# A minibinder against a BTB domain-containing protein from Obtectomera

The binder covered an exposed strand of the target, a BTB domain-containing protein from Obtectomera, along with neighboring loops and helices. This surface was largely hydrophobic, with polar residues at its margins. Nothing was tested at the bench: all structures and binding effects came from computation.

Target sequence: MECPHLAVSWESYRSSICNGLTTLQQRGEFVDMTLAADGHLVKVHRMVLCLVSPYIKTLIASVDCPHPVIFLNDISYEVLQAILQYIYTGEVIVSKENFKSFMTAGRALCIRGLDDMS

Starting binder, 77 residues: MSKKKEERAIKKAAKQLRKMFKKDGYELSKKGMENLVRVAMQLPDDFTLIIVPKIKEPEEPPYKIPVREIKKVLAEQ

Co-folded model of the target and the binder:
Amino acid sequence: MECPHLAVSWESYRSSICNGLTTLQQRGEFVDMTLAADGHLVKVHRMVLCLVSPYIKTLIASVDCPHPVIFLNDISYEVLQAILQYIYTGEVIVSKENFKSFMTAGRALCIRGLDDMS
Amino acid sequence: MSKKKEERAIKKAAKQLRKMFKKDGYELSKKGMENLVRVAMQLPDDFTLIIVPKIKEPEEPPYKIPVREIKKVLAEQ
Repeated sequence: MECPHLAVSWESYRSSICNGLTTLQQRGEFVDMTLAADGHLVKVHRMVLCLVSPYIKTLIASVDCPHPVIFLNDISYEVLQAILQYIYTGEVIVSKENFKSFMTAGRALCIRGLDDMS
Repeated sequence: MSKKKEERAIKKAAKQLRKMFKKDGYELSKKGMENLVRVAMQLPDDFTLIIVPKIKEPEEPPYKIPVREIKKVLAEQ
């Protein structure tokens, strides 16, 4: 005898969560760490960054200060924005001239999906 | 402070900080150090900047500097 069960699913779940997180970051809501590059400060979510980068997770876990700021040397604001788009949505379109800098930054931060391509 | 005077102070502080970093075995470009000063100016004194190297050597730890140390150098200009 089969056990009768009903499936309930949220078909757009993944896209809804990713878009929701992106919107929260763009509005500065629930942000709890800062990235600095090219003279700019961008507030982001520790949970998102730590999930996508074991290196960032280690950095945050190893500091005993209330407000760590991760400074990215020689990264343009455009490349930082591309990194954040990738982190928050899993994909990004990067110009040919920015591609090397984007990949270099991704490797320096040990971001999943980018550091394996080294 | 005028915009021109502030820019000169930033560049002088960056030059001094670059020498200090080199003594600790870390080097940022001239522009990178200026950006570090500009970022520090936007932050509270009790914050700490963690500098991620662009090309990471396997066992090289990140460089850490309190914002107040950068502001101290800037104030001396």

The binder's first strand paired with the target's V69 to F71, while its second helix lay over the target's A36, G39, L41 and F71. Each design was made from, and compared with, the best so far, called the incumbent.

## V39->S

Binder V39, in the second helix, rested against target A36, G39, L41 and F71. Computed binding went up with serine, and this design became the incumbent. S39 only grazed those residues, suggesting that a smaller side chain let the helix sit more comfortably.

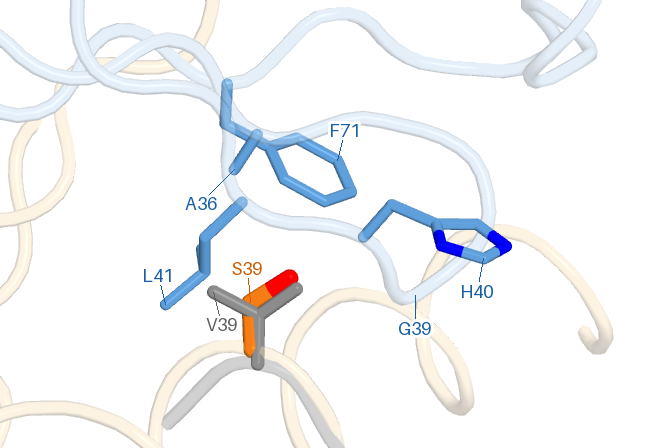
V39->S beside target A36, G39, H40, L41 and F71, with the old side chain gray, the new one orange and target residues blue. Dashes in these pictures mark polar contacts in a single prediction; the text goes by what most predictions agree on, which may be fewer bonds.

## L36->Q

Binder L36, on the same helix, leaned on target F71. Glutamine was strongly disfavored by the calculation. No reliable pose emerged, perhaps because a polar amide made a poor substitute for leucine against the aromatic ring.

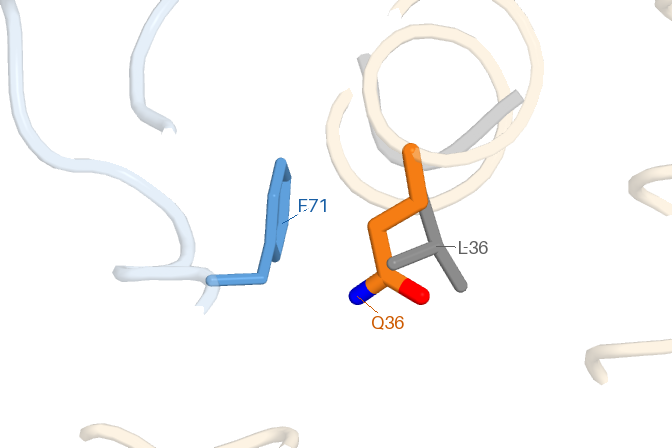
L36->Q with target F71.

## K56->G

In the incumbent, binder loop residue K56 touched target Y55 and C110 and hydrogen-bonded to the backbone of A108. Predicted affinity was lower with glycine. G56 kept no lasting contact, and binder V52 left target L109, although binder I55 reached A105. Removing the side chain probably loosened the loop.

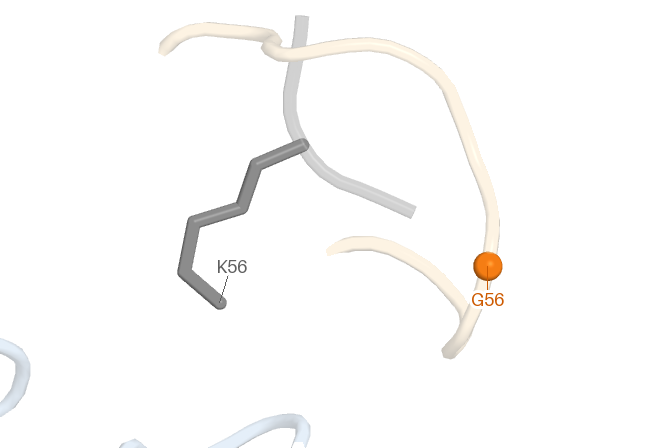
K56->G, with the old binder laid onto the new pose and no target residue near enough to draw.

## K56->F

The same lysine, with its reach to target Y55, A108 and C110, was replaced by an aromatic residue. This gave a poorer predicted binder. F56 settled against target D74, T104 and A105 instead, and binder V52 again lost L109. New contacts apparently did not compensate for the old ones.

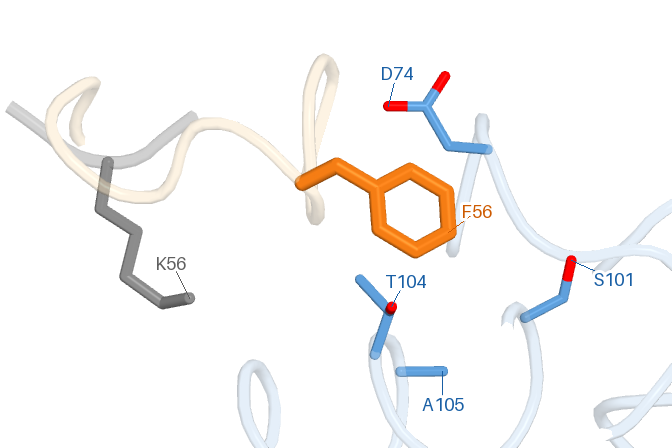
K56->F near target D74, S101, T104 and A105, with the old binder laid onto the new pose.

## R8->K

Binder R8, in the first helix, had no persistent contact with the target. The mutation was predicted to be beneficial and was carried forward with S39. K8 also stayed off the target, so the contacts did not explain the gain.

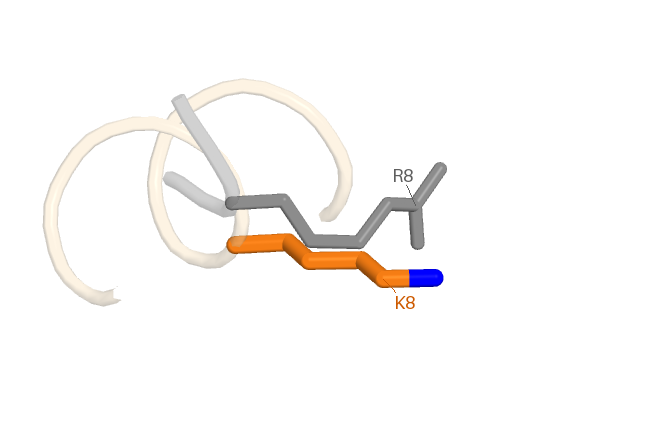
R8->K, with no target residue near enough to draw.

## P53->V

Binder P53, just past the first strand, brushed target Y55 and A108. Computed binding went down with valine. V53 and V52 formed backbone hydrogen bonds to target N73, but V52 lost Y55, A108 and L109. Proline restricts backbone rotation and may have held the loop in a useful shape.

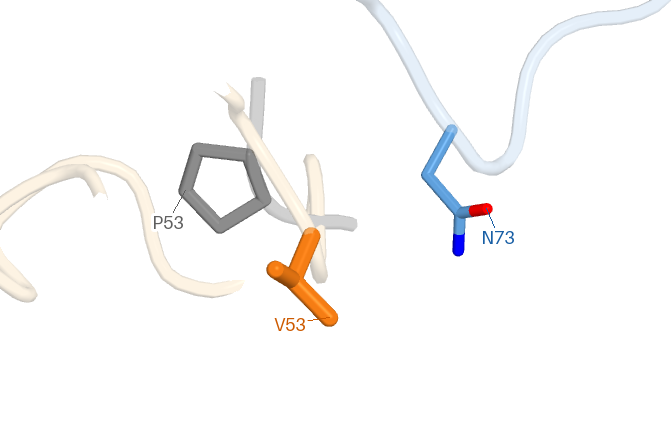
P53->V near target N73, with the old binder laid onto the new pose.

## N35->D and P53->V

Binder N35, in the second helix, lay against target D38 and F71, while P53 skimmed Y55 and A108. The pair was disfavored by the calculation. D35 put a negative charge beside target D38, and V53 had no stable contact, though binder K31 gained a salt bridge to D38. Repulsion was plausible, but the proline replacement had already been unfavorable alone.

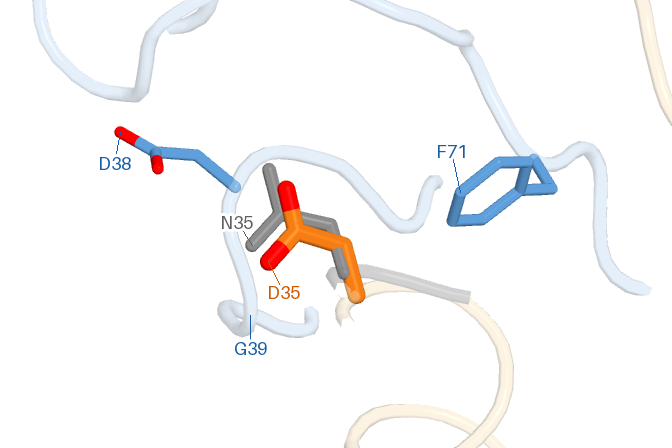
N35->D with target D38, G39 and F71.

## N35->D and S39->V

This design changed binder N35, next to target D38 and F71, and S39, in light contact with A36, G39, L41 and F71. Predicted affinity was much lower. D35 again approached the acidic D38, while V39 pressed on A36, G39 and F71. Repulsion and crowding may both have contributed.

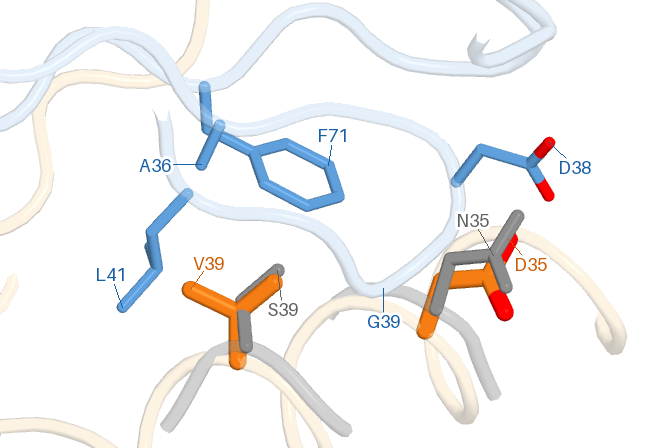
N35->D and S39->V with target A36, D38, G39, L41 and F71.

## K54->N

Binder loop residue K54 formed a salt bridge with target D74. Asparagine was predicted to be deleterious. N54 made no sustained contact, binder V52 lost target A108 and L109, and binder K56 lost Y55. The neutral amide seemingly offered nothing in exchange for the charge pair.

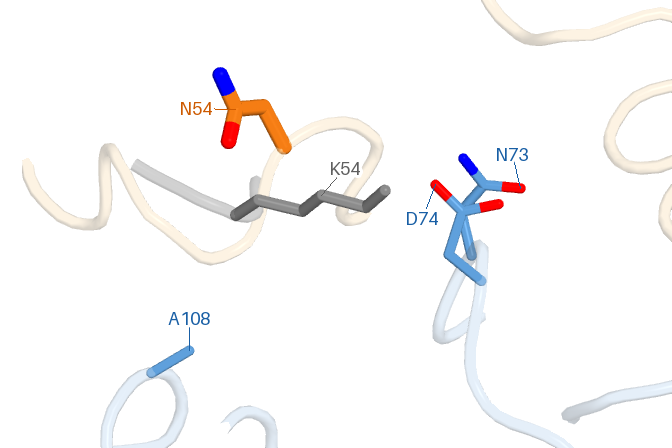
K54->N near target N73, D74 and A108.

## K56->N

Binder K56, still touching target Y55 and C110 and bonded to the A108 backbone, was shortened to a neutral amide. The result was a far poorer predicted binder. N56 did not engage the target, and binder K54 slipped off D74. Taken with glycine and phenylalanine, this suggested a need for lysine's flexible reach or its charge.

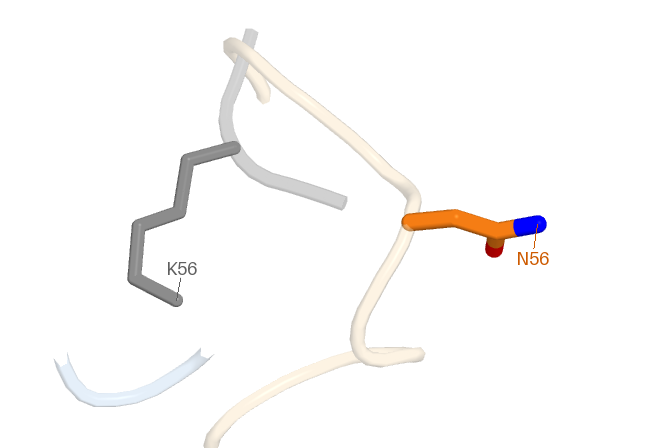
K56->N, with the old binder laid onto the new pose and no target residue near enough to draw.

## I50->T and K54->H

Binder I50, in the first strand, touched target L59 and made backbone hydrogen bonds with V69 and F71, while K54 paired with D74. The calculation favored the double mutation, which became the incumbent.

T50 kept the backbone bonds and contacted target I70, whereas H54 scarcely met D74. Binder V52 and P53 gained backbone bonds to target N73, while binder T48 lost its bond to V69 and V52 left A108 and L109. The strand pairing had apparently shifted toward N73, and the salt bridge seemed dispensable in this arrangement. This design alone could not separate the two mutations.

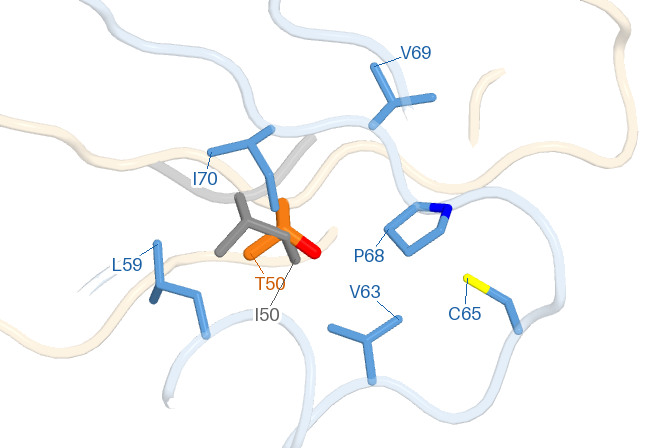
I50->T with target L59, V63, C65, P68, V69 and I70.

## T50->I

Binder T50, against target I70 and backbone-bonded to V69 and F71, was reverted while H54 stayed. Computed binding fell, supporting a contribution from threonine itself. I50 added contacts with target L59 and V63, but binder Q42 lost its hydrogen bond to the G39 backbone. Both side chains are beta-branched and suit strands, so the smaller may simply have fitted better.

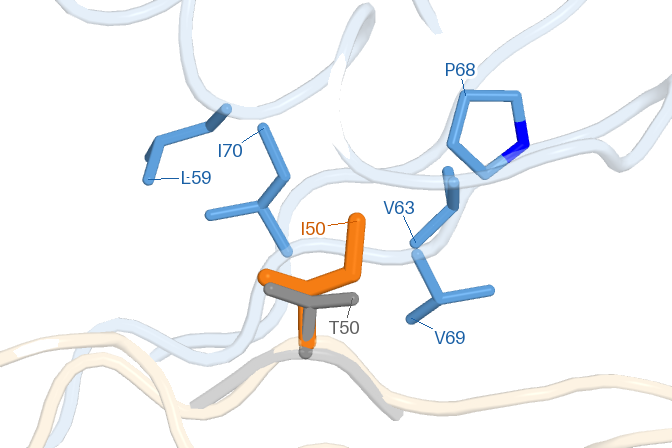
T50->I with target L59, V63, P68, V69 and I70.

## N35->D and Q42->M

In the second helix, binder N35 touched target D38, G39 and F71, and Q42 lay on L41 while hydrogen-bonding to the G39 backbone. Together the mutations were predicted to be deleterious. M42 kept L41 but lost the hydrogen bond, and D35 faced D38, which again paired with binder K31. Either mutation could have been responsible.

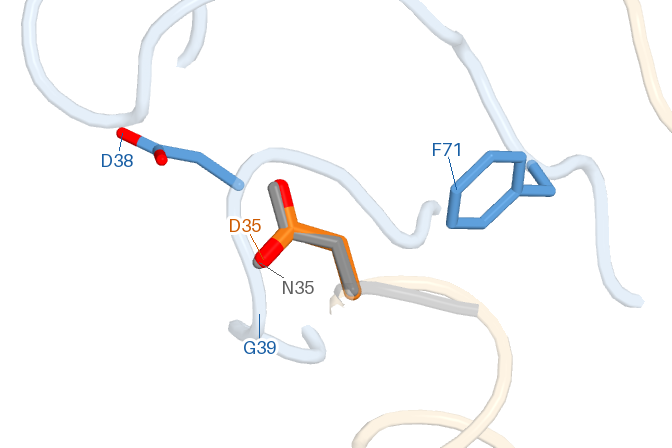
N35->D beside target D38, G39 and F71.

## S39->V

Binder S39, now resting on target F71, was returned to valine on its own. Predicted affinity dropped. V39 regained target A36, G39 and L41, while binder I55 lost L109. As in the first design, the smaller residue seemed to suit this spot despite touching less.

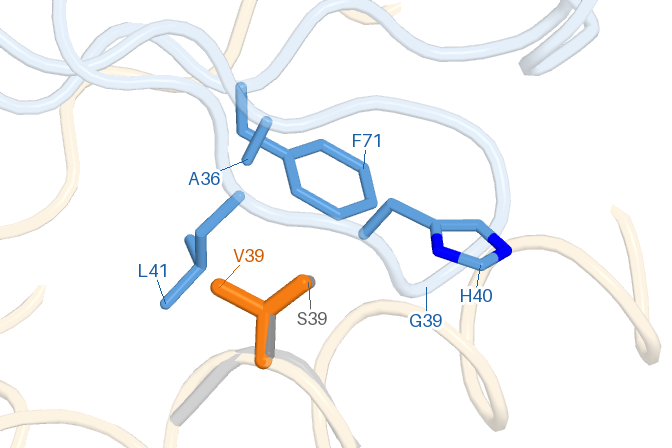
S39->V with target A36, G39, H40, L41 and F71.

## P53->V and H54->N

Binder P53 made a backbone hydrogen bond to target N73, and H54 lightly touched D74. The combination was a poorer predicted binder. V53 retained the bond, N54 had no regular partner, and binder I55 picked up target A105. The loop may have changed shape, but neither mutation could be singled out.

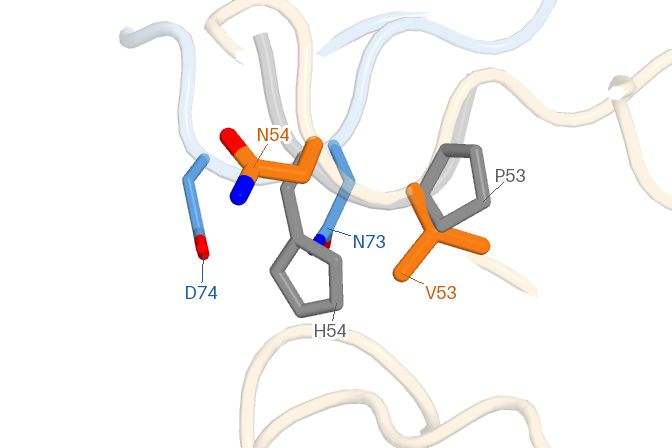
P53->V and H54->N near target N73 and D74.

## P53->V with H54 retained

Binder P53, backbone-bonded to target N73, was this time replaced alone. Computed binding went down sharply. V53 kept the bond, so the contacts did not account for the drop. Lost rigidity remained a possible reason, consistent with every design containing V53.

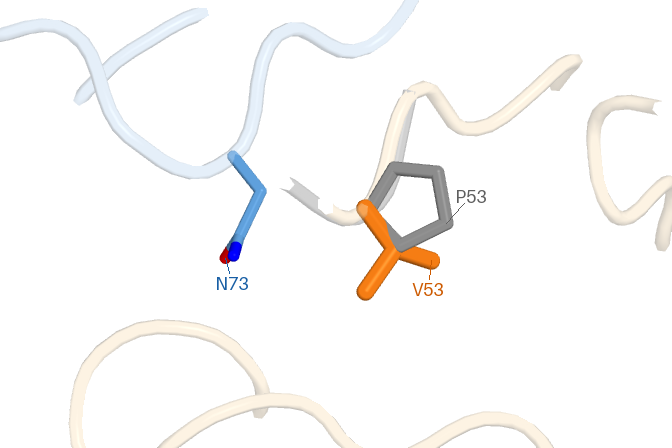
P53->V with target N73.

## What the target wants from a binder

The best design carried R8->K, V39->S, I50->T and K54->H. It was a far better predicted binder than the start, with a confidently modelled interface.

Final sequence: MSKKKEEKAIKKAAKQLRKMFKKDGYELSKKGMENLVRSAMQLPDDFTLTIVPHIKEPEEPPYKIPVREIKKVLAEQ

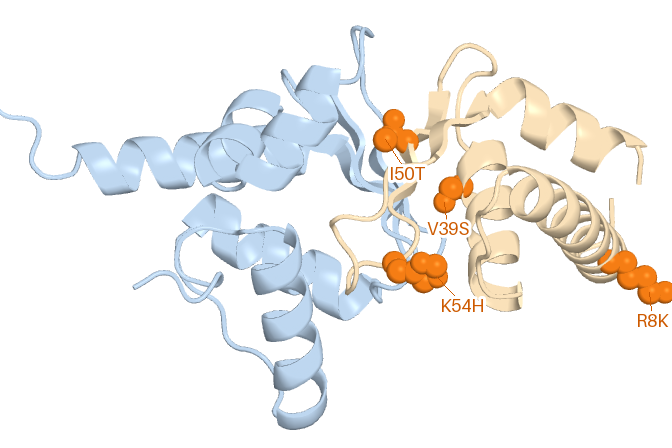
The whole final complex, with the target pale blue, the binder pale orange and side chains that differ from the start as orange spheres.

The predictions favored a binder strand paired through T50 and V52 with the backbone of target V69, F71 and N73. Hydrophobic binder residues surrounded it: L36 and I51 on target F71, and L43, F47 and L49 on V69. Of these only L36 was varied, and leucine was strongly preferred to glutamine.

Small polar side chains were favored over larger hydrophobic ones at binder positions 39 and 50. In the loop, the calculation preferred proline at 53 and lysine at 56, although K56 ended up against target T104. Histidine was accommodated at 54 without being shown to help by itself, and lysine was preferred at 8 for no evident reason.

The predictions argued against replacing binder L36, P53 or K56 with the residues tried, and against asparagine at 54. They also argued against an acidic residue at 35, beside target D38, though that mutation was never tried alone. Extra contacts were not a dependable guide to higher predicted affinity.